# Nanobody design against the McjB C-terminal domain

The target is a microcin J25-processing protein McjB C-terminal domain-containing protein from Thalassospira sp. HJ. Its site combines hydrophobic helix and strand faces with neighbouring loops. All structures and binding effects described here were computed, not measured.

Target sequence: MLEAAFRLVVTWLIITGLPYSRIVPRHGACRSAAEGVERDLSVRLMAEQQLTVQEIRWAIDVAVQHLPINTLCLHQAMVGQRMLRWRKIPSVLFYGLKRDCPVSEFETHAWLVAGQCPVTGYPQAARFDAFASFW

Starting nanobody (VHH): EVQLVESGGGLVQPGGSLRLSCAASGYTLSNALMGWYRQAPGKGREFVAAIFNLGNTIYADSVKGRFTISRDNSKNTVYLQMNSLRAEDTAVYYCAAHDIWNSNKNYWGQGTQVTVSS

Computed backbone of the complex, before any changes:
Amino acid sequence: MLEAAFRLVVTWLIITGLPYSRIVPRHGACRSAAEGVERDLSVRLMAEQQLTVQEIRWAIDVAVQHLPINTLCLHQAMVGQRMLRWRKIPSVLFYGLKRDCPVSEFETHAWLVAGQCPVTGYPQAARFDAFASFW
Amino acid sequence: EVQLVESGGGLVQPGGSLRLSCAASGYTLSNALMGWYRQAPGKGREFVAAIFNLGNTIYADSVKGRFTISRDNSKNTVYLQMNSLRAEDTAVYYCAAHDIWNSNKNYWGQGTQVTVSS
Repeated sequence: MLEAAFRLVVTWLIITGLPYSRIVPRHGACRSAAEGVERDLSVRLMAEQQLTVQEIRWAIDVAVQHLPINTLCLHQAMVGQRMLRWRKIPSVLFYGLKRDCPVSEFETHAWLVAGQCPVTGYPQAARFDAFASFW
Repeated sequence: EVQLVESGGGLVQPGGSLRLSCAASGYTLSNALMGWYRQAPGKGREFVAAIFNLGNTIYADSVKGRFTISRDNSKNTVYLQMNSLRAEDTAVYYCAAHDIWNSNKNYWGQGTQVTVSS
């Protein structure tokens, strides 16, 4: 919980002050959505890793609820991925556009998955089609 | 102040080609998803194509294989190369930019007319 809150604040401060192009390489190389799906399907988490994923998901959810700052789905996914990477747990960050509706403007969403376990950006992810992934 | 300025529209015969440009100025759009929407008379605005600042592209099914979106980050400009144009491509084409980092805001240009007729 405290780690998640600290990382969210730090990420928010960094992102408000830096161009996206400087930040993105620190969370993995940009790849296609299909490559991200393949990557995640190849991951099998051990039981203790799955528990760690759920603890991280819970910690981020709680931190978002209690922080006085407005965090975006992208910020939450990036923090989750960094927390999992520190613990050597593979994850895939997806970025996508709104699925199958007459969309008159951009609606985007970012979500994070680890070995088929949802981490951030769920359940909303089901409404979006991924166009990029990061791992 | 963010400004998006489209150019390159015009009248073209079916099967012809046009290249649209969208130059962005003002607020930094280096973190933006940029792309194109279009609106035919009496219809709603529909998605055409988008490009992410790292080069990832997305196309509507109706334009795949015929349209190519590209970006010149040094000029903060996005291009739409439209080939094999059809009468149903006739519309006002709008450049759009989406700030994914801080505001989730969409920015729009004034539009450029593309007319495909024989």

Numbering runs sequentially along each chain, without an antibody scheme. Replacements were always in the binder, and each round was made from and compared with the baseline, the best design so far.

## The CDRs across the strands and helices

Round 1 introduced S30D and F52A, and predicted affinity was lower. Binder S30 had grazed target P19, while F52 had rested on target F131. The variant had no reliable pose, but alanine may have left a gap where the ring had been.

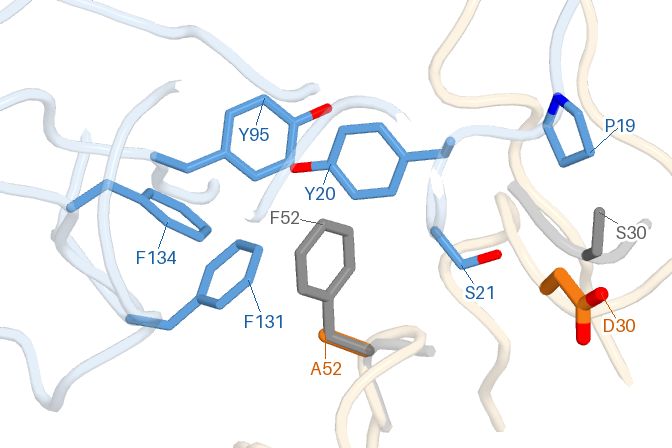
F52A and S30D near target F131 and P19, with the variant laid onto the earlier pose (old side chains gray, new ones orange, target residues blue). Only one of the repeated predictions is pictured each time, with dashes for its possible hydrogen bonds; the description keeps to bonds found in a majority of the models.

In round 2, L54I with W101Y was predicted to weaken binding. Binder L54 had touched target C30, and W101 had covered a hydrophobic helical patch including target I15, Y20, I23 and L74. Tyrosine's hydroxyl might suit that patch poorly, though the variant could not be placed confidently.

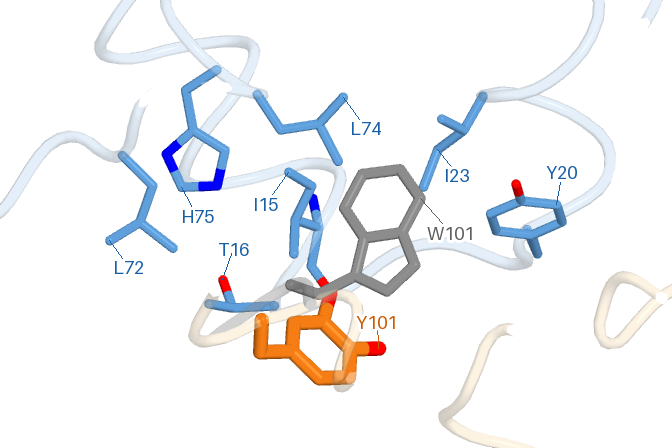
W101Y beside target I15, Y20, I23 and L74.

Round 3 combined A32L, F52W and I58N, and predicted binding was reduced. Position 32 stayed off the target. W52 met target Y20, C30 and F134 instead of F131, while polar N58 gave up isoleucine's packing on target L97 and F131. Binder L33 and F47 also left target F106, so the lost hydrophobic contact probably outweighed the gains.

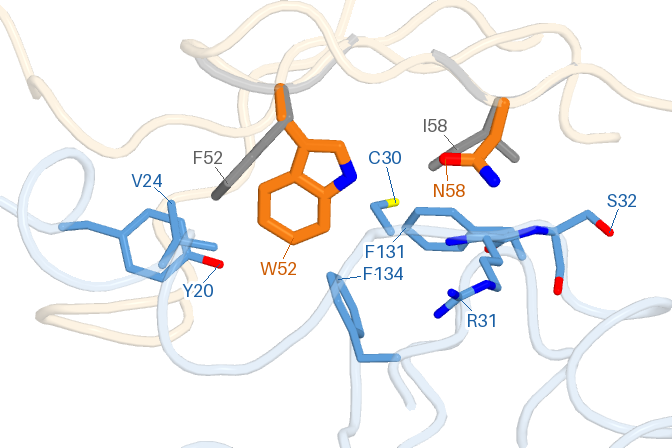
F52W and I58N near target Y20, C30, F131 and F134, with the old binder laid onto the new pose.

With G35D and A50L in round 4, predicted affinity was much lower. Both small residues had lain next to target F106. No dependable pose emerged, but added charge and bulk plausibly crowded that ring.

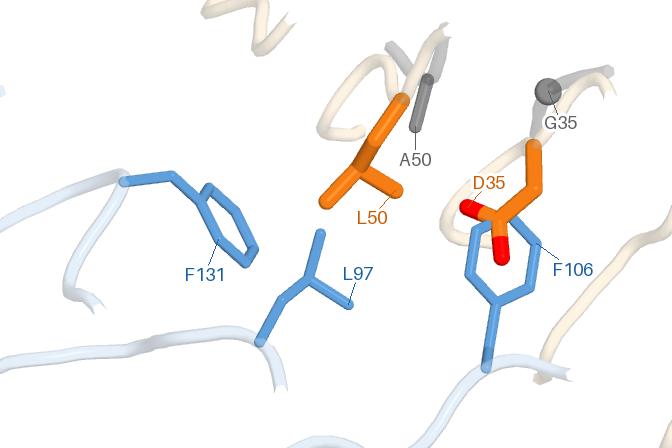
G35D and A50L near target L97, F106 and F131, with the variant laid onto the earlier pose.

L33F and N102H, in round 5, were predicted to weaken binding. Binder L33 had bridged target F106 and F131, whereas N102 had only brushed target I15, T16 and L72. The new pose was uncertain, leaving the cause unresolved.

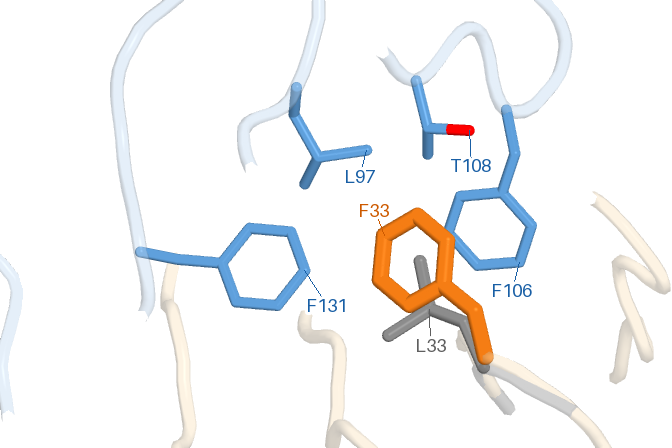
L33F near target F106 and F131, with the variant laid onto the earlier pose.

Round 6 tried F52L, N53D and W101G, which reduced predicted binding. Binder F52 had contacted target F131, and N53 had skimmed target Y20. Glycine removed the side chain covering the helical patch, a plausible cost, although no trustworthy pose was available to show it.

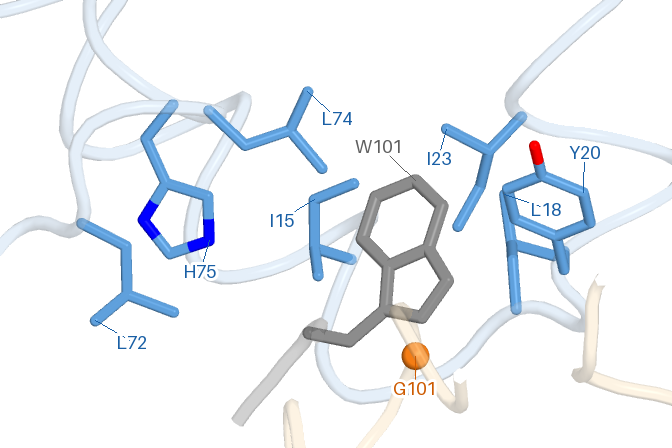
W101G beside target I15, Y20, I23 and L74.

## CDR2, CDR3 and the target's loops

Round 7 paired L54P with N106Q, and predicted affinity was higher. Proline dropped the contact with target C30. The longer glutamine kept asparagine's hydrogen bond to the target F106 backbone and also packed against that residue, which may have helped. Binder I58 reached target D129, while Y37 let go of target S104 and E105. Both replacements entered the baseline.

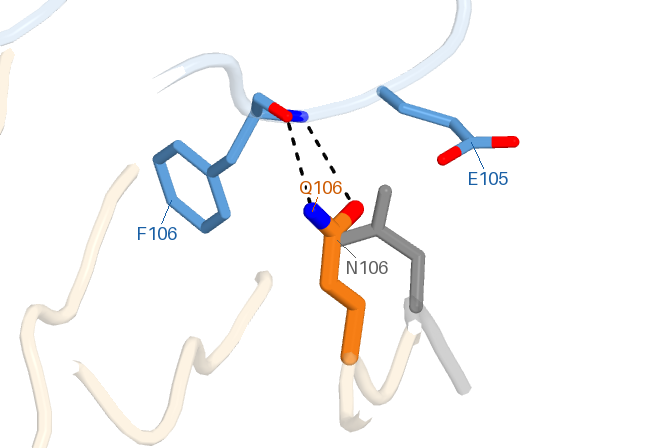
N106Q beside target E105 and F106.

In round 8, N31G, F52L and H98Q improved predicted binding. Glycine gave up a hydrogen bond to target Y20, and L52 only grazed target C30, F131 and A132, where phenylalanine had packed. Q98 stayed on target F106 and hydrogen-bonded to target T108. Binder N56 gained target A132, and W101 gained target M78 and a backbone hydrogen bond to target H75. Smaller side chains perhaps let the loops settle better, and all three were carried forward.

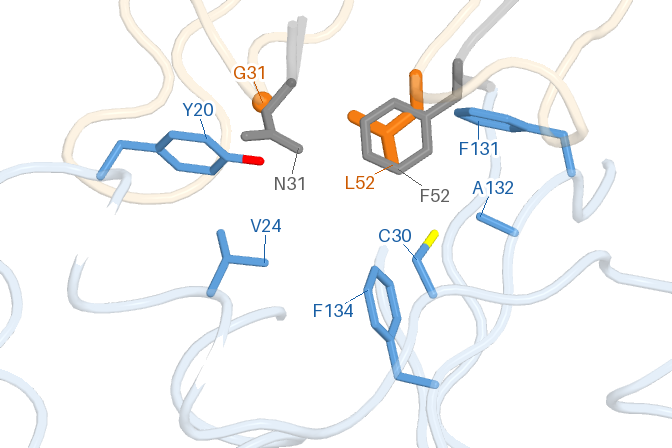
F52L and N31G near target Y20, C30, F131 and A132.

Round 9 brought G35I and N56W, and predicted affinity was far lower. I35 pressed on target F106. W56 lay on target V24 and F134, abandoning asparagine's hydrogen bonds to the backbone of target R31 and F131. The pose shifted, breaking backbone-mediated bonds from binder R45 to target V103 and from binder Y59 to target R99. The extra bulk seemed to displace the binder.

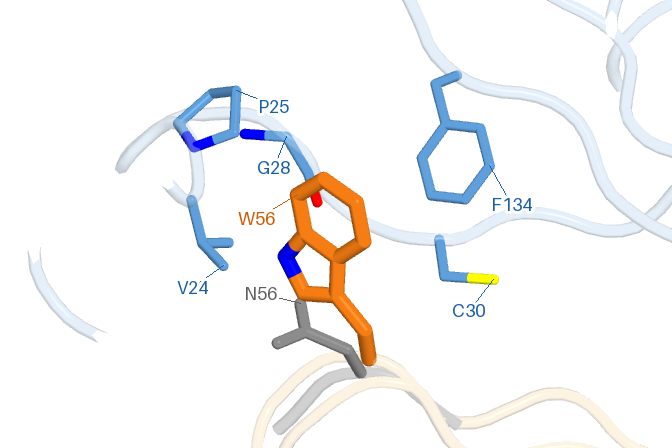
N56W near target V24, C30 and F134, with the old binder laid onto the new pose.

Round 10's I58V, A96Y and Q106H were predicted to weaken binding greatly. The shorter V58 kept target L97 and F131 but no longer reached R99 or D129. Y96 contacted target F106, as alanine had, while H106 lost glutamine's hydrogen bond and packing there. Binder R45's bond to target V103 also disappeared, suggesting a looser hold on that loop.

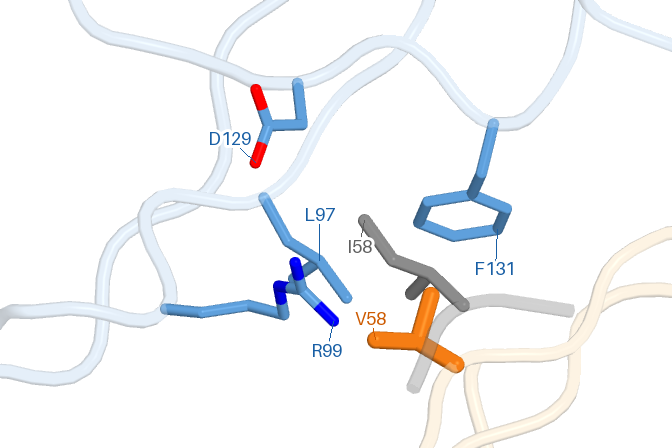
I58V beside target L97, R99, D129 and F131.

Predicted binding was reduced by T57F and Y59H in round 11. Like threonine, F57 merely brushed target F131, while H59 lost the hydrogen bond to target R99. Because that bond used the binder's backbone, the side chain probably mattered indirectly, by positioning the chain.

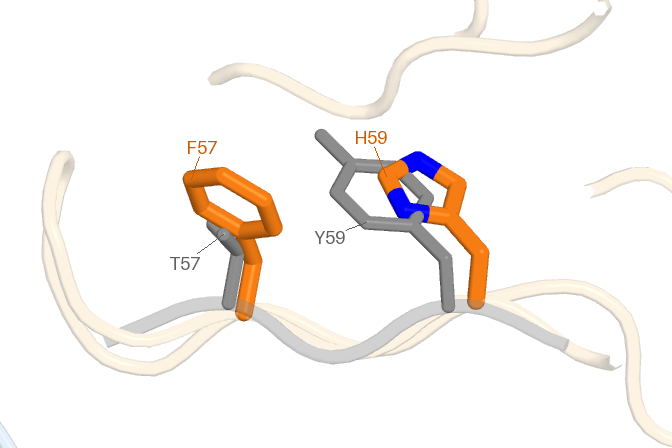
Close-up of Y59H and T57F, with no target residue near enough to be drawn.

Round 12 combined A96Y, I100Q and N104Y, and predicted affinity was much lower. Y96 added a hydrogen bond to the target F106 backbone, Q100 loosened isoleucine's contact with target Y95, and Y104 stayed on target L72. Binder Y37 and R45 both lost target V103. As in round 10, tyrosine at 96 may have pushed the loop away.

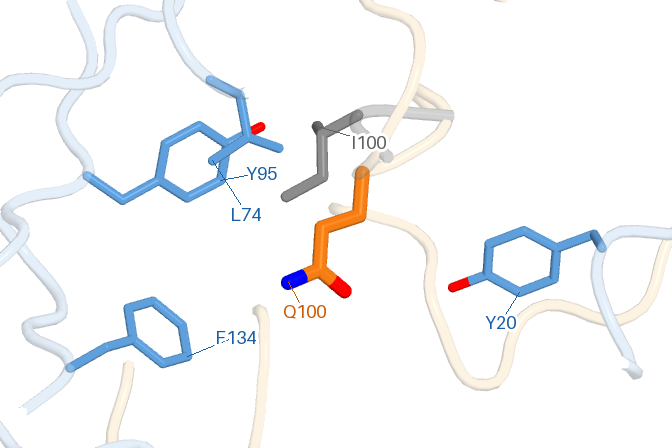
I100Q near target Y20, L74 and Y95.

With L52V and I100R in round 13, predicted binding was sharply reduced. Binder L52 had lightly touched the surface around target F131, and I100 had leaned on target Y95. A long, charged arginine could be awkward among these aromatics, but the pose was too uncertain to tell.

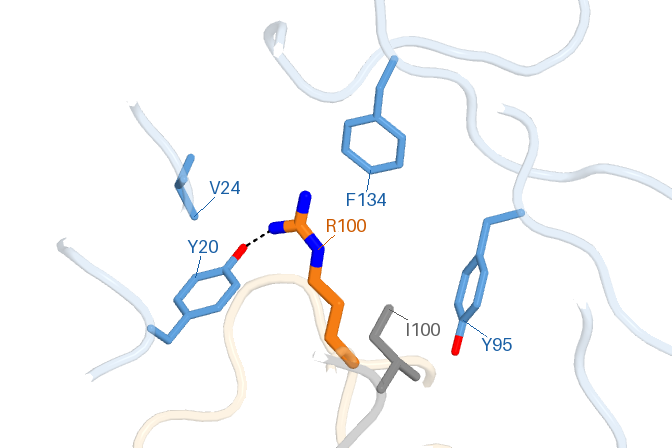
I100R near target Y20, Y95 and F134.

Round 14 made N56L, Y59L and N104H, which were predicted to weaken binding. L56 packed on target C30, R31 and S32, but its nonpolar side chain could not replace asparagine's hydrogen bonds. L59 lost target R99, H104 remained on target L72, and binder R45 parted from target V103. The missing polar contacts were a likely cost.

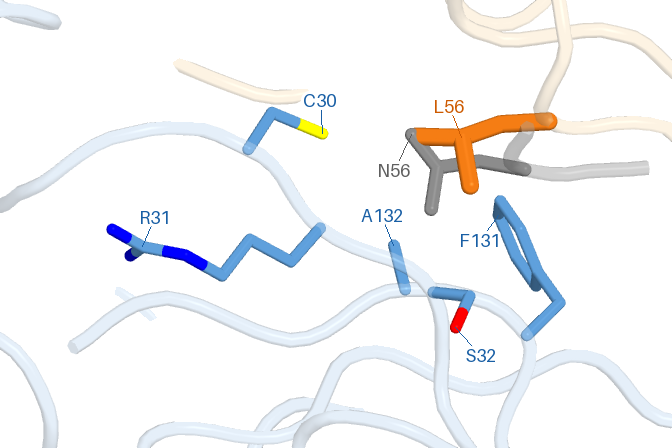
N56L beside target C30, R31, S32 and F131.

For I58P and Y59M in round 15, predicted affinity was far lower. P58 retained only target L97 and F131, and M59 lost its hold on target R99. Binder D61's salt bridge to R99 and the contacts with target V103 vanished too. Proline may have distorted this stretch of backbone.

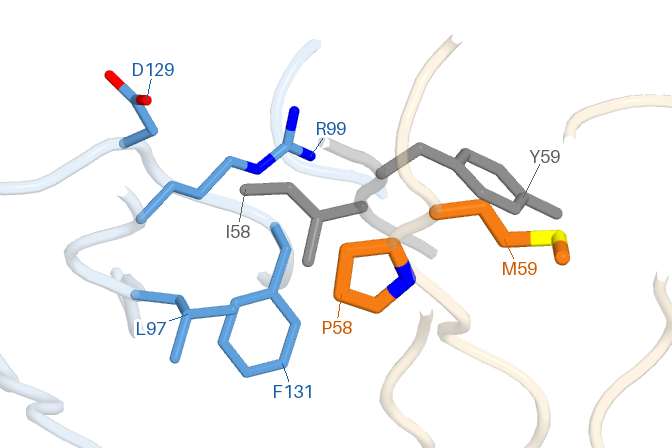
I58P and Y59M near target L97, R99, D129 and F131.

## CDR3 beside the helices

Round 16 tested Y59F and I100Q, and predicted binding was essentially unchanged. F59 preserved the backbone bond to target R99, suggesting that a six-membered ring sufficed without the hydroxyl. Q100 still packed on target Y95, so glutamine alone was unlikely to explain round 12. The baseline stayed as it was.

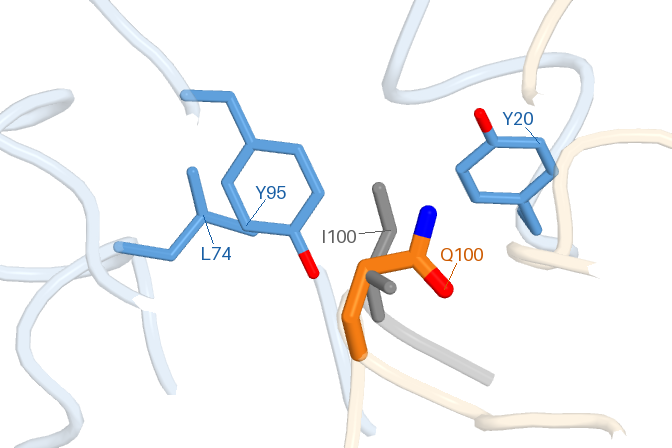
I100Q beside target Y20, L74 and Y95.

In round 17, L29I, W101L and S103P were predicted to strengthen binding. Position 29 remained away from the target. L101 sat on target I15, Y20 and I23, whereas the baseline's tryptophan had spread over Y20, V24, L74, M78 and F134. P103 packed on target L72, which serine had only skimmed, and may have stiffened CDR3. Binder I100 moved to target Y20, L52 took over target Y95, and Q98 bonded to the target F106 backbone. All three replacements were kept.

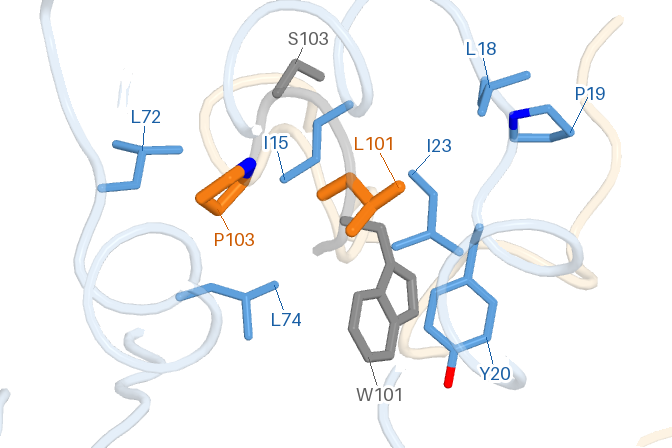
W101L and S103P against target I15, Y20, I23 and L72.

## The whole interface

The best design came from round 17 and carried L29I, N31G, F52L, L54P, H98Q, W101L, S103P and N106Q. Its predicted affinity was much higher than the starting design's, with moderate confidence in the modelled interface.

Final sequence: EVQLVESGGGLVQPGGSLRLSCAASGYTISGALMGWYRQAPGKGREFVAAILNPGNTIYADSVKGRFTISRDNSKNTVYLQMNSLRAEDTAVYYCAAQDILNPNKQYWGQGTQVTVSS

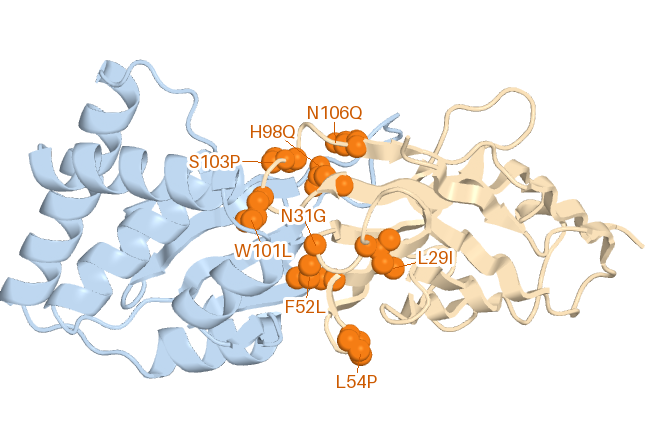
The final complex, with the target pale blue, the binder pale orange and side chains that differ from the start as orange spheres.

Replacements always came in groups, so individual preferences remain inferences. The predictions favored enclosing target F106 with binder L33, Y37 and a small A96, with glutamines at 98 and 106 bonding to its backbone. They favored aliphatic side chains at binder 52 and 58 against target Y95, L97 and F131, and I100, L101 and P103 against the patch of target I15, Y20, I23 and L72.

At the edges, the favored design kept binder N56 bonded to the target backbone, R45 paired with target V103, and D61 on target R99, with tyrosine or phenylalanine at 59. The predictions argued against bulk or charge at binder 35, bulk at 50 and 96, hydrophobic replacements at 56, proline at 58, arginine at 100, and anything that pulled the binder off the target loop running from R99 to F106.